Reading a nanobody interface on the ApaG domain, one replacement at a time

The target is the ApaG domain from Akkermansiaceae, and the binder is a nanobody of 120 residues. Both chains are numbered sequentially from their first residue, so the nanobody numbers follow no antibody scheme. Nothing here is measured: the structures are computed, and each effect is read by comparing a structure prediction model's interface scores between designs.

Target sequence: MSTKSHSLPVYAPLEMRLVMSGVQAIRRPRPIYRTLFRISICNNGAHPVRLLGRKWTLRERNGNTRIIEASKVFNDYPTLAPGAVFSCSGCHEFDSPPVSMELRLFGNDELGTPFISSPLHFPRSCFQS

Starting design: QVQLQESGGGLVQAGGSLRLSCAASGSISDILYVGWYRQAPGKQRELVAHSLNPVPIDYADSVKGRFTISRDNAKNTVYLQMNSLKPEDTAVYYCNAEYIEDESDPKEYWGQGTQVTVSS

A model of the two together, with the target as the first chain:
């Protein structure tokens, strides 16, 4: 277990919800699996926070694990006032059936202190066909 | 560049039906998300129906059971079937779509709107 990857304080009031997801199998010379999703993000805290980036942890049936850490949260650096909700859609493509997807967001609180969100785990039922 | 064009609006008597269409032109990628919105005079724009391609997510309570969002994949066109129309449904209807890009950073587009007028 790497404790360094969890050194940022968790900002618990940042609530993420999976609104909907689906998996498409796309025929090619090789099959490709595309997960589509819509997520809502709510700041249930008392102070604004600024979102700066995202971290995806993706696993698929062939044993591959991908970690995608990138700036921006769906093409923006949103500041979420107390009670604000931000909704966004996206997708990820896999060479074999996906088995898990996890999202964390990172940003700065109102004092400029860096934080990471609690994880959003996609339910196992999202990947069963 | 993707451009959205709504069609199918018009004047209809209460109890009637209309089917709105939203067609993308110049599309180079698959549709990820579609939302239908409406705005009546003096009111804020409201979400009426939305889908994560191709599955409907939800409908506004005021239209549940009367409106159906659907898609024709061959024509890259999204529809809003509106049945049992009421004068309260009178509004300009807009489609909003997000298209799949690399890294799942979708591009958002809006149509220009189509007027629906329901007479009593």
């Amino acid at each position: 277990m790497s404790t360094k990857s969890h050194s940022l304080p968790v900002y618990a009031p940042l609530e993420m919800r999976l609104v909907m997801s689906g998996v498409q199998a796309i025929r090619r010379p090789r099959p490709i699996y595309r997960t589509l999703f819509r997520i809502s993000i709510c700041n249930n805290g008392a102070h604004p926070v600024r979102l700066l980036g995202r971290k995806w942890t993706l696993r698929e049936r062939n044993g591959n694990t991908r970690i995608i850490e990138a700036s921006k949260v769906f093409n923006d650096y949103p500041t979420l006032a107390p009670g604000a909700v931000f909704s966004c859609s996206g997708c990820h493509e896999f060479d074999s059936p996906p088995v898990s997807m996890e999202l964390r967001l990172f940003g700065n609180d109102e004092l400029g202190t860096p934080f990471i969100s609690s994880p959003l785990h996609f339910p196992r039922s999202c990947f069963q066909s | 560049q993707v451009q959205l064009q709504e069609s199918g609006g018009g004047l209809v008597q209460a109890g009637g039906s209309l089917r709105l269409s939203c067609a993308a032109s110049g599309s180079i990628s698959d549709i990820l998300y579609v939302g239908w919105y409406r705005q009546a005079p003096g009111k804020q724009r409201e979400l009426v129906a939305h889908s994560l391609n191709p599955v409907p997510i939800d409908y506004a309570d005021s239209v549940k059971g009367r409106f159906t969002i659907s898609r024709d994949n061959a024509k890259n066109t999204v529809y809003l079937q509106m049945n049992s129309l009421k004068p309260e449904d009178t509004a300009v209807y807009y489609c909003n779509a997000e298209y799949i890009e690399d890294e799942s950073d979708p591009k958002e587009y809006w149509g220009q709107g189509t007027q629906v007028t329901v007479s009593s």

In the predicted starting complex, the nanobody sits mainly on target strands, using all three of its loops. In CDR1, D30 forms a salt bridge with the target's R34, L32 packs against L36, S89 and G90, and Y33 lies on R38. In CDR2, L52 covers the target's M20, S21, L36 and F37, while V55 and I57 also rest on M20. In CDR3, E98 pairs with the target's R38 and hydrogen-bonds to S89, I100 packs on R34 and C91, S104 bonds to the backbone of C91, D105 pairs with R54, and P106 packs on S89. This design is the first current lead.

Q: The first round makes one replacement in CDR1, Y33R. The tyrosine packs on the target's R38. What happens when a positive chain takes its place?

A: The replacement is predicted to be severely damaging, and the current lead stays. R33 has no reliably placed contact in the model. A likely reason is charge: arginine brings a second positive group up to the target's R38, where the tyrosine offered a neutral aromatic face.

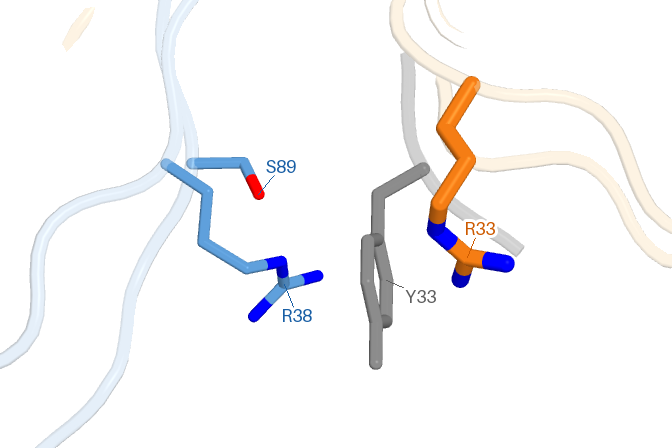
Binder replacement Y33R beside target residues R38 and S89, with the old side chain in gray, the new one in orange and the target's residues in blue. These views use one predicted model apiece and draw its polar contacts as dashes; a bond that most other predictions lack is treated as absent in the text.

Q: The next round pairs Y33T in CDR1 with D105Q in CDR3. Y33 still packs on the target's R38, and D105 holds a salt bridge with R54. Can smaller or neutral chains do these jobs?

A: Predicted affinity is far lower, so the current lead is kept. Neither new residue is confidently positioned. Glutamine has no charge to offer the target's R54 and threonine has no aromatic ring, which may both matter, but the round cannot divide the loss between them.

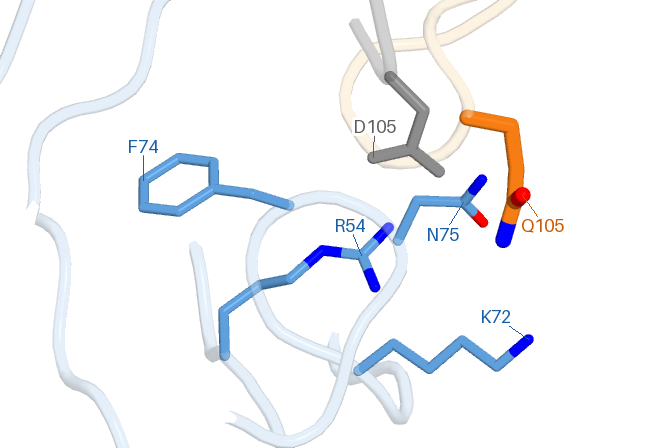
Binder replacement D105Q near target residues R54, K72, F74 and N75.

Q: Now a single replacement in CDR3, E98A. The glutamate forms a salt bridge with the target's R38 and a hydrogen bond to S89. What does removing that acid do?

A: Computed binding goes up, and the E98A design becomes the current lead. A98 only grazes the target's S89, but the neighbors rearrange: binder E108 now forms a salt bridge with R38, Y33 adds a hydrogen bond to R38, and P106 moves its packing from S89 to G90. Perhaps the acid at 98 is dispensable because another acid can answer the same arginine.

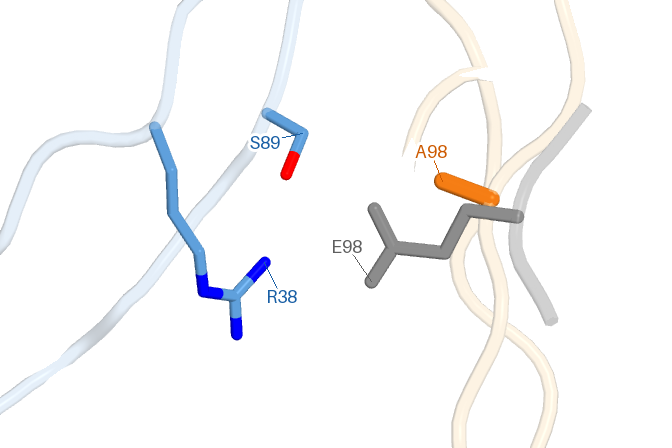
Binder replacement E98A beside target residues R38 and S89.

Q: On this new lead, Y33F in CDR1 is combined with I100T in CDR3. Y33 packs on the target's R38 and S89 and hydrogen-bonds to R38; I100 packs on R34 and C91. Is an aromatic ring enough at 33, and can a polar residue serve at 100?

A: The pair is predicted to be badly damaging, and the current lead does not change. Neither replacement settles into a trustworthy position. Phenylalanine keeps the ring but lacks the hydroxyl, and threonine is less greasy than isoleucine; either change could contribute, and nothing here separates them.

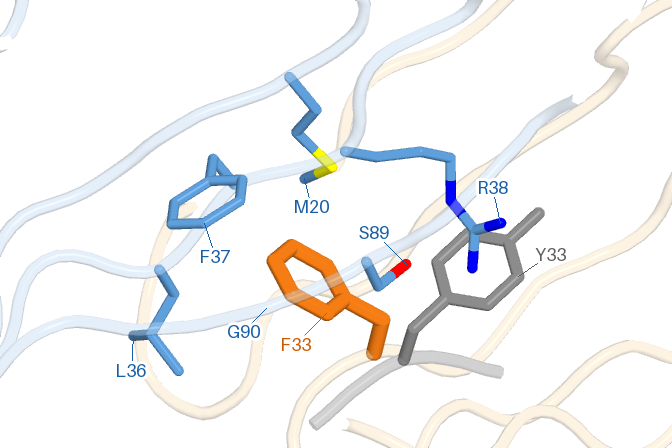
Binder replacement Y33F among target residues M20, L36, F37, R38, S89 and G90.

Q: Four replacements arrive together: L32I in CDR1, I57T in CDR2, and S104G and E108D in CDR3. L32 packs on the target's L36, S89 and G90. I57 lightly brushes M20, and S104 brushes R54. E108 pairs with R38 and hydrogen-bonds to the backbone of S89. Do these mostly modest swaps hold?

A: The set brings a predicted loss, so the current lead remains. I32 keeps all three of the leucine's contacts, and D108 keeps the salt bridge with the target's R38 but not the bond to S89. T57 has no lasting contact, and G104 just touches C91. Elsewhere, Y33 loses its hydrogen bond to R38, and the backbone of N53 loses one to Q24, while N96 gains one to R38. With mixed gains and losses, no single culprit can be named.

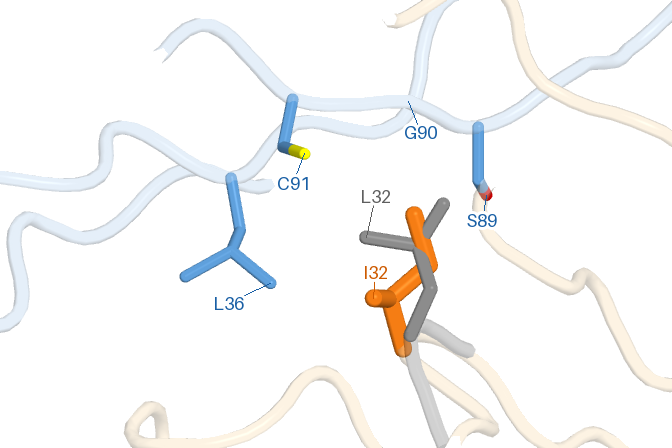
Binder replacement L32I beside target residues L36, S89, G90 and C91.

Q: Next comes I57R alone, in CDR2. The isoleucine makes only slight contact with the target's M20. Does a long, charged chain find something better to do?

A: Predicted affinity is lower, and the current lead stands. R57 finds no stable partner on the target, and the hydrogen bond from the backbone of N53 to Q24 disappears. A charged chain probably suits the neighborhood of a greasy methionine less well than isoleucine does.

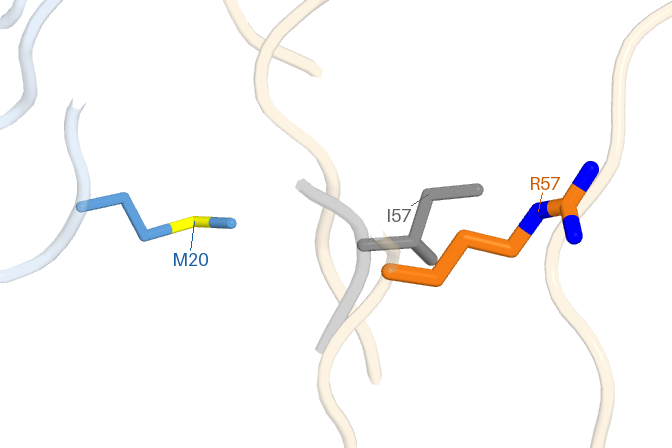
Binder replacement I57R beside target residue M20.

Q: This round joins N53G in CDR2 to P106A in CDR3. The backbone of N53 hydrogen-bonds to the target's Q24, and P106 packs on G90. What follows when both residues become smaller?

A: The pair is predicted to be advantageous and becomes the current lead. A106 now packs on the target's S89 and forms a backbone-to-backbone hydrogen bond with it, while G53 makes light contact with L36. Binder P54 packs on Q24, V55 on M20, and N96 hydrogen-bonds to R38. In exchange, I100 leaves R34, P56 leaves M20, and E108 drops its bond to S89. Alanine's smaller size may allow the closer fit at S89, though the two replacements are not tested apart.

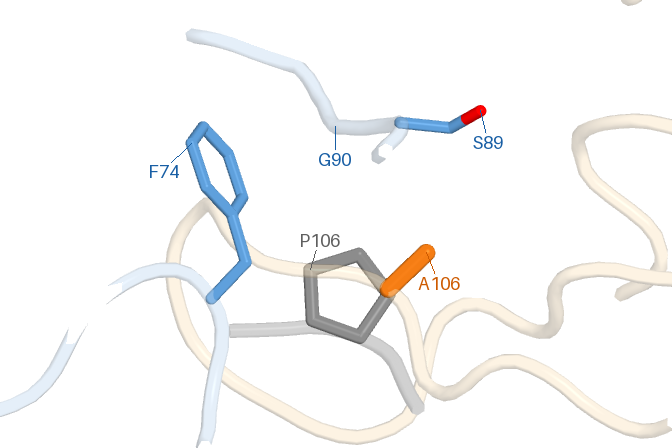
Binder replacement P106A beside target residues F74, S89 and G90.

Q: Four replacements now go in: Y33D in CDR1, S51D and P56I in CDR2, and N96G in CDR3. Y33 packs on and hydrogen-bonds to the target's R38, N96 also hydrogen-bonds to R38, and S51 and P56 each touch M20 only faintly. Could an acid at 33 satisfy the arginine instead?

A: Computed binding goes down sharply, and the current lead is retained. None of the four new residues has a dependable placement. Glycine at 96 has no side chain to reach the target's R38, so that arginine may lose two partners at once, but the effects remain entangled.

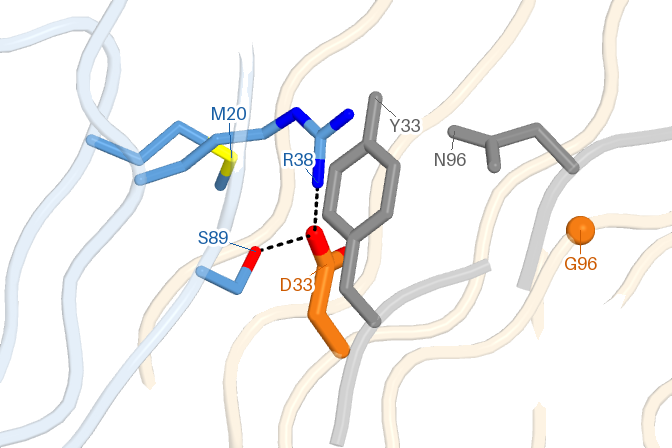
Binder replacements Y33D and N96G near target residues M20, R38 and S89.

Q: Another set of four: L32I in CDR1, V55I and P56N in CDR2, and E108D in CDR3. L32 packs on the target's L36, S89 and G90, V55 packs on M20, P56 grazes M20, and E108 pairs with R38. Do these close relatives change the balance?

A: The set is predicted to be tolerated, with binding about level, so the current lead stays. I32 shifts to the target's G90 and C91, I55 moves to G22, and N56 lightly meets M20, S21 and G22. D108 keeps its salt bridge with R38, although Y33 loses its hydrogen bond there. Similar size and polarity at 32 and 55, and the same charge at 108, may explain the small net effect.

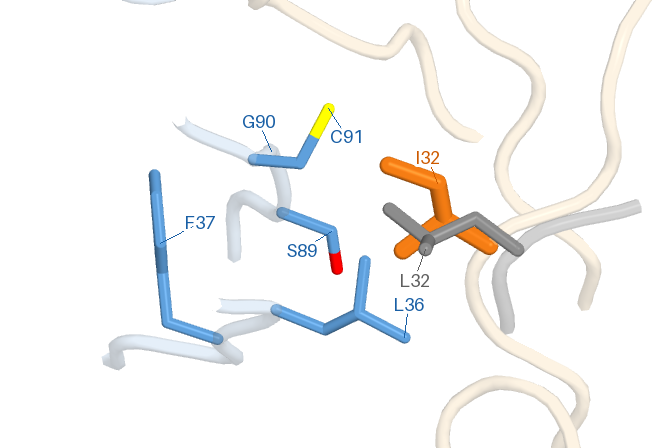
Binder replacement L32I among target residues L36, F37, S89, G90 and C91.

Q: This round combines P56G in CDR2 with Y99F, I100L and E108D in CDR3. P56 just reaches the target's M20, Y99 and I100 have no steady contact, and E108 pairs with R38. What does the combination bring?

A: There is a predicted gain, and this design becomes the current lead. L100 now packs on the target's C91, D108 preserves the salt bridge with R38, G56 still skims M20, and F99 remains without a lasting contact. Binder V55 trades M20 for G22 and Q24, and Y33 keeps its packing on R38 but not its hydrogen bond. The new greasy contact at 100 may help, but the credit belongs to the set.

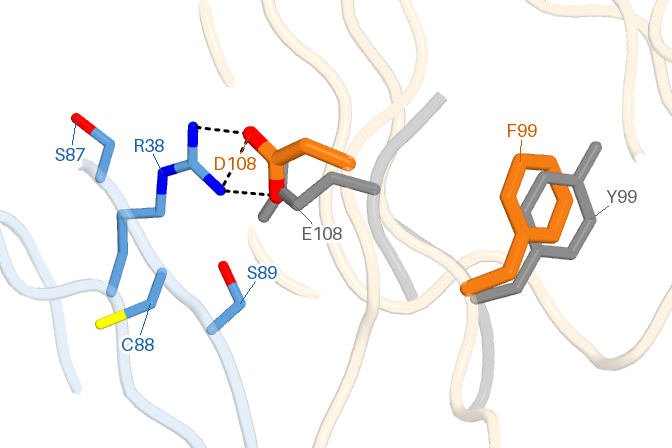
Binder replacements E108D and Y99F near target residues R38, S87, C88 and S89.

Q: A single CDR2 replacement follows, G53I. The glycine makes only marginal contact with the target's L36. Does a large greasy chain gain from that neighbor?

A: It is predicted to be neutral, and the current lead is unchanged. I53 still makes only marginal contact with L36, and binder L32 loses its packing on L36 and S89. The extra bulk appears to earn no useful new contact.

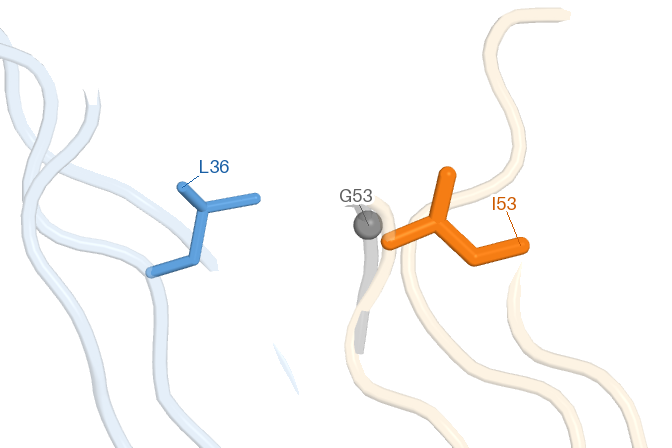
Binder replacement G53I beside target residue L36.

Q: Next is P54N, also alone in CDR2. The proline packs on the target's Q24. Is a polar residue better matched to that glutamine?

A: Predicted affinity is essentially the same, so the current lead holds. N54 keeps the packing and adds a hydrogen bond to the target's Q24, as might be expected between two polar side chains. Why the added bond brings no predicted benefit is not clear from the contacts.

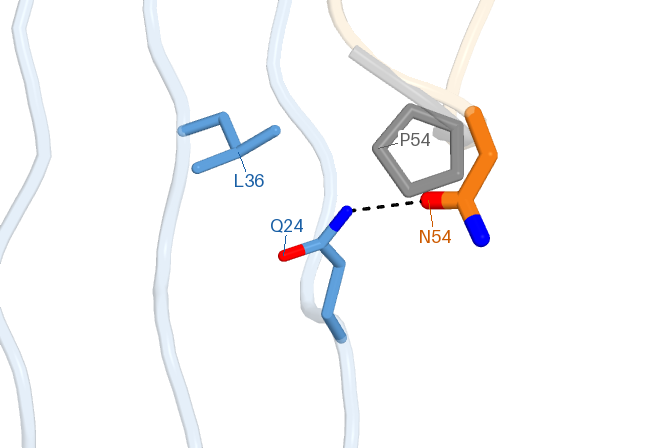
Binder replacement P54N beside target residues Q24 and L36.

Q: Now L32G and Y33D in CDR1 join P54E in CDR2 and S104A in CDR3. L32 packs on the target's L36, S89 and G90, Y33 on R38, and P54 on Q24. S104 shares a backbone-to-backbone hydrogen bond with C91. Can new charges make up for lost packing?

A: The set is predicted to be heavily damaging, and the current lead survives. D33 does form a salt bridge with the target's R38 and a hydrogen bond to S89. But G32 merely brushes L36, E54 barely meets Q24, A104 has no steady contact, and N96 loses its hydrogen bond to R38. Glycine's missing side chain plausibly costs greasy packing at 32, though the share due to each replacement is unknown.

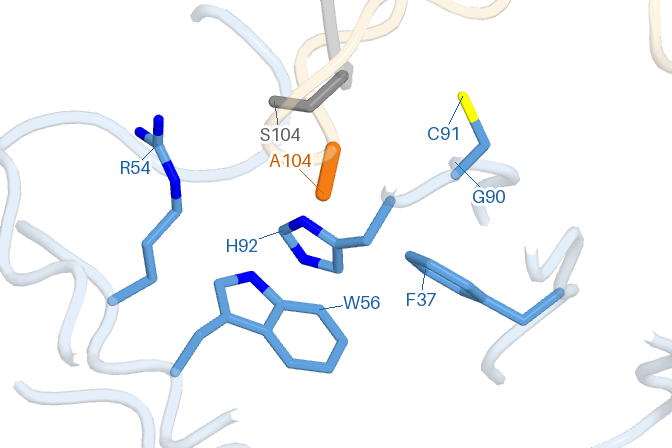
Binder replacement S104A near target residues F37, R54, W56, G90, C91 and H92.

Q: Four replacements again: L52M, G53T and P54I in CDR2, with L100R in CDR3. L52 packs on the target's M20, S21, L36 and F37, G53 grazes L36, P54 packs on Q24, and L100 packs on C91. What happens when the greasy residue at 100 becomes positive?

A: The combination is predicted to be damaging, and the current lead is kept. M52 retains M20, L36 and F37 and adds R38, while I54 covers both Q24 and L36. T53 still only grazes L36. R100 pairs with the target's E93 but lies close to R34, a like charge that may offset the benefit. Binder L32 also loses its packing on L36 and S89, so the loss has several possible sources.

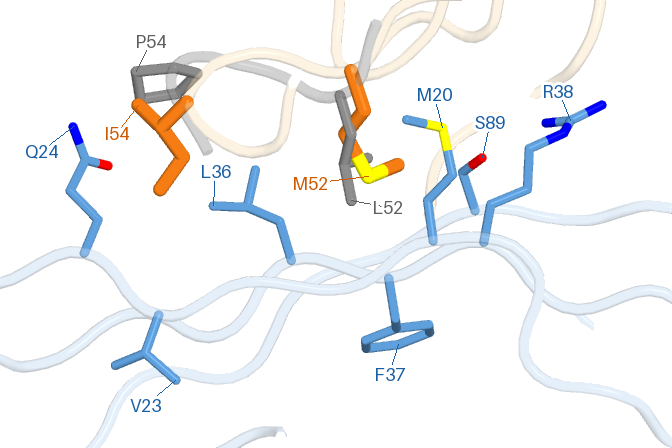
Binder replacements L52M and P54I among target residues M20, V23, Q24, L36, F37, R38 and S89.

Q: Here L52Y and G56T change CDR2 together. L52 packs on the target's M20, S21, L36 and F37, and G56 only skims M20. Does a larger aromatic residue strengthen this patch?

A: Predicted affinity is much lower, and the current lead stays in place. Yet Y52 packs on the target's M20, S21, G22 and L36 and hydrogen-bonds to the backbone of S21 and G22, T56 packs on M20, and D30 pairs with R34. Y52 does give up F37, and V55 leaves G22 and Q24. These contacts do not readily explain so large a drop.

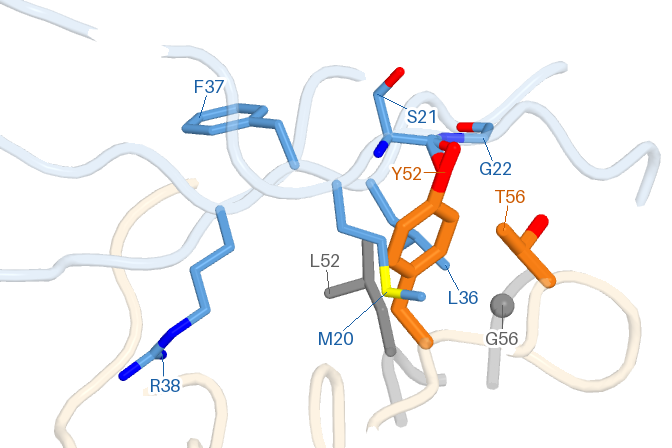
Binder replacements L52Y and G56T among target residues M20, S21, G22, L36, F37 and R38.

The last current lead is therefore the design carrying E98A, N53G, P106A, P56G, Y99F, I100L and E108D. It is predicted to bind far better than the starting design, with a confidently modelled interface.

Final design: QVQLQESGGGLVQAGGSLRLSCAASGSISDILYVGWYRQAPGKQRELVAHSLGPVGIDYADSVKGRFTISRDNAKNTVYLQMNSLKPEDTAVYYCNAAFLEDESDAKDYWGQGTQVTVSS

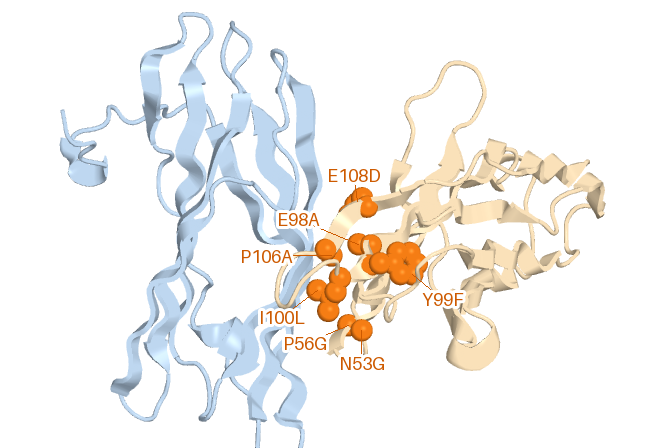
The whole final complex, with the target in pale blue, the binder in pale orange and the side chains that differ from the start as orange spheres.

What does this target want from a binder? The predictions favor a greasy center with a few well-placed polar partners. Binder L32 covers the target's L36, S89 and G90, and L52 covers M20, S21, L36 and F37. Isoleucine at 32 appears in one neutral set and one losing set, while methionine and tyrosine at 52 appear only in losing sets, so leucine is the safer choice at both. At 57, isoleucine is favored over arginine, which loses when tested alone.

Around the target's R38, the predictions favor tyrosine at 33, asparagine at 96 and an acid at 108, where aspartate keeps the salt bridge that glutamate makes. Arginine at 33 fails alone; threonine, phenylalanine and aspartate fail there only in company. An acid at 98 is not needed, since alanine is better by itself. D105 faces R54 and is best left acidic, though its one replacement was tested alongside a change at 33.

In the rest of CDR3, a greasy residue at 100 suits C91, a small one at 106 suits S89, and S104 is worth keeping for its backbone bond to C91, with the caution that all three rest on combined replacements. Positions 53 and 54 look forgiving, as G53I and P54N alone change little.

What to avoid is positive charge facing R38, and probably near R34 too. It is also unwise to judge a replacement by its contacts alone: the tyrosine at 52 came with more hydrogen bonds and a much worse prediction.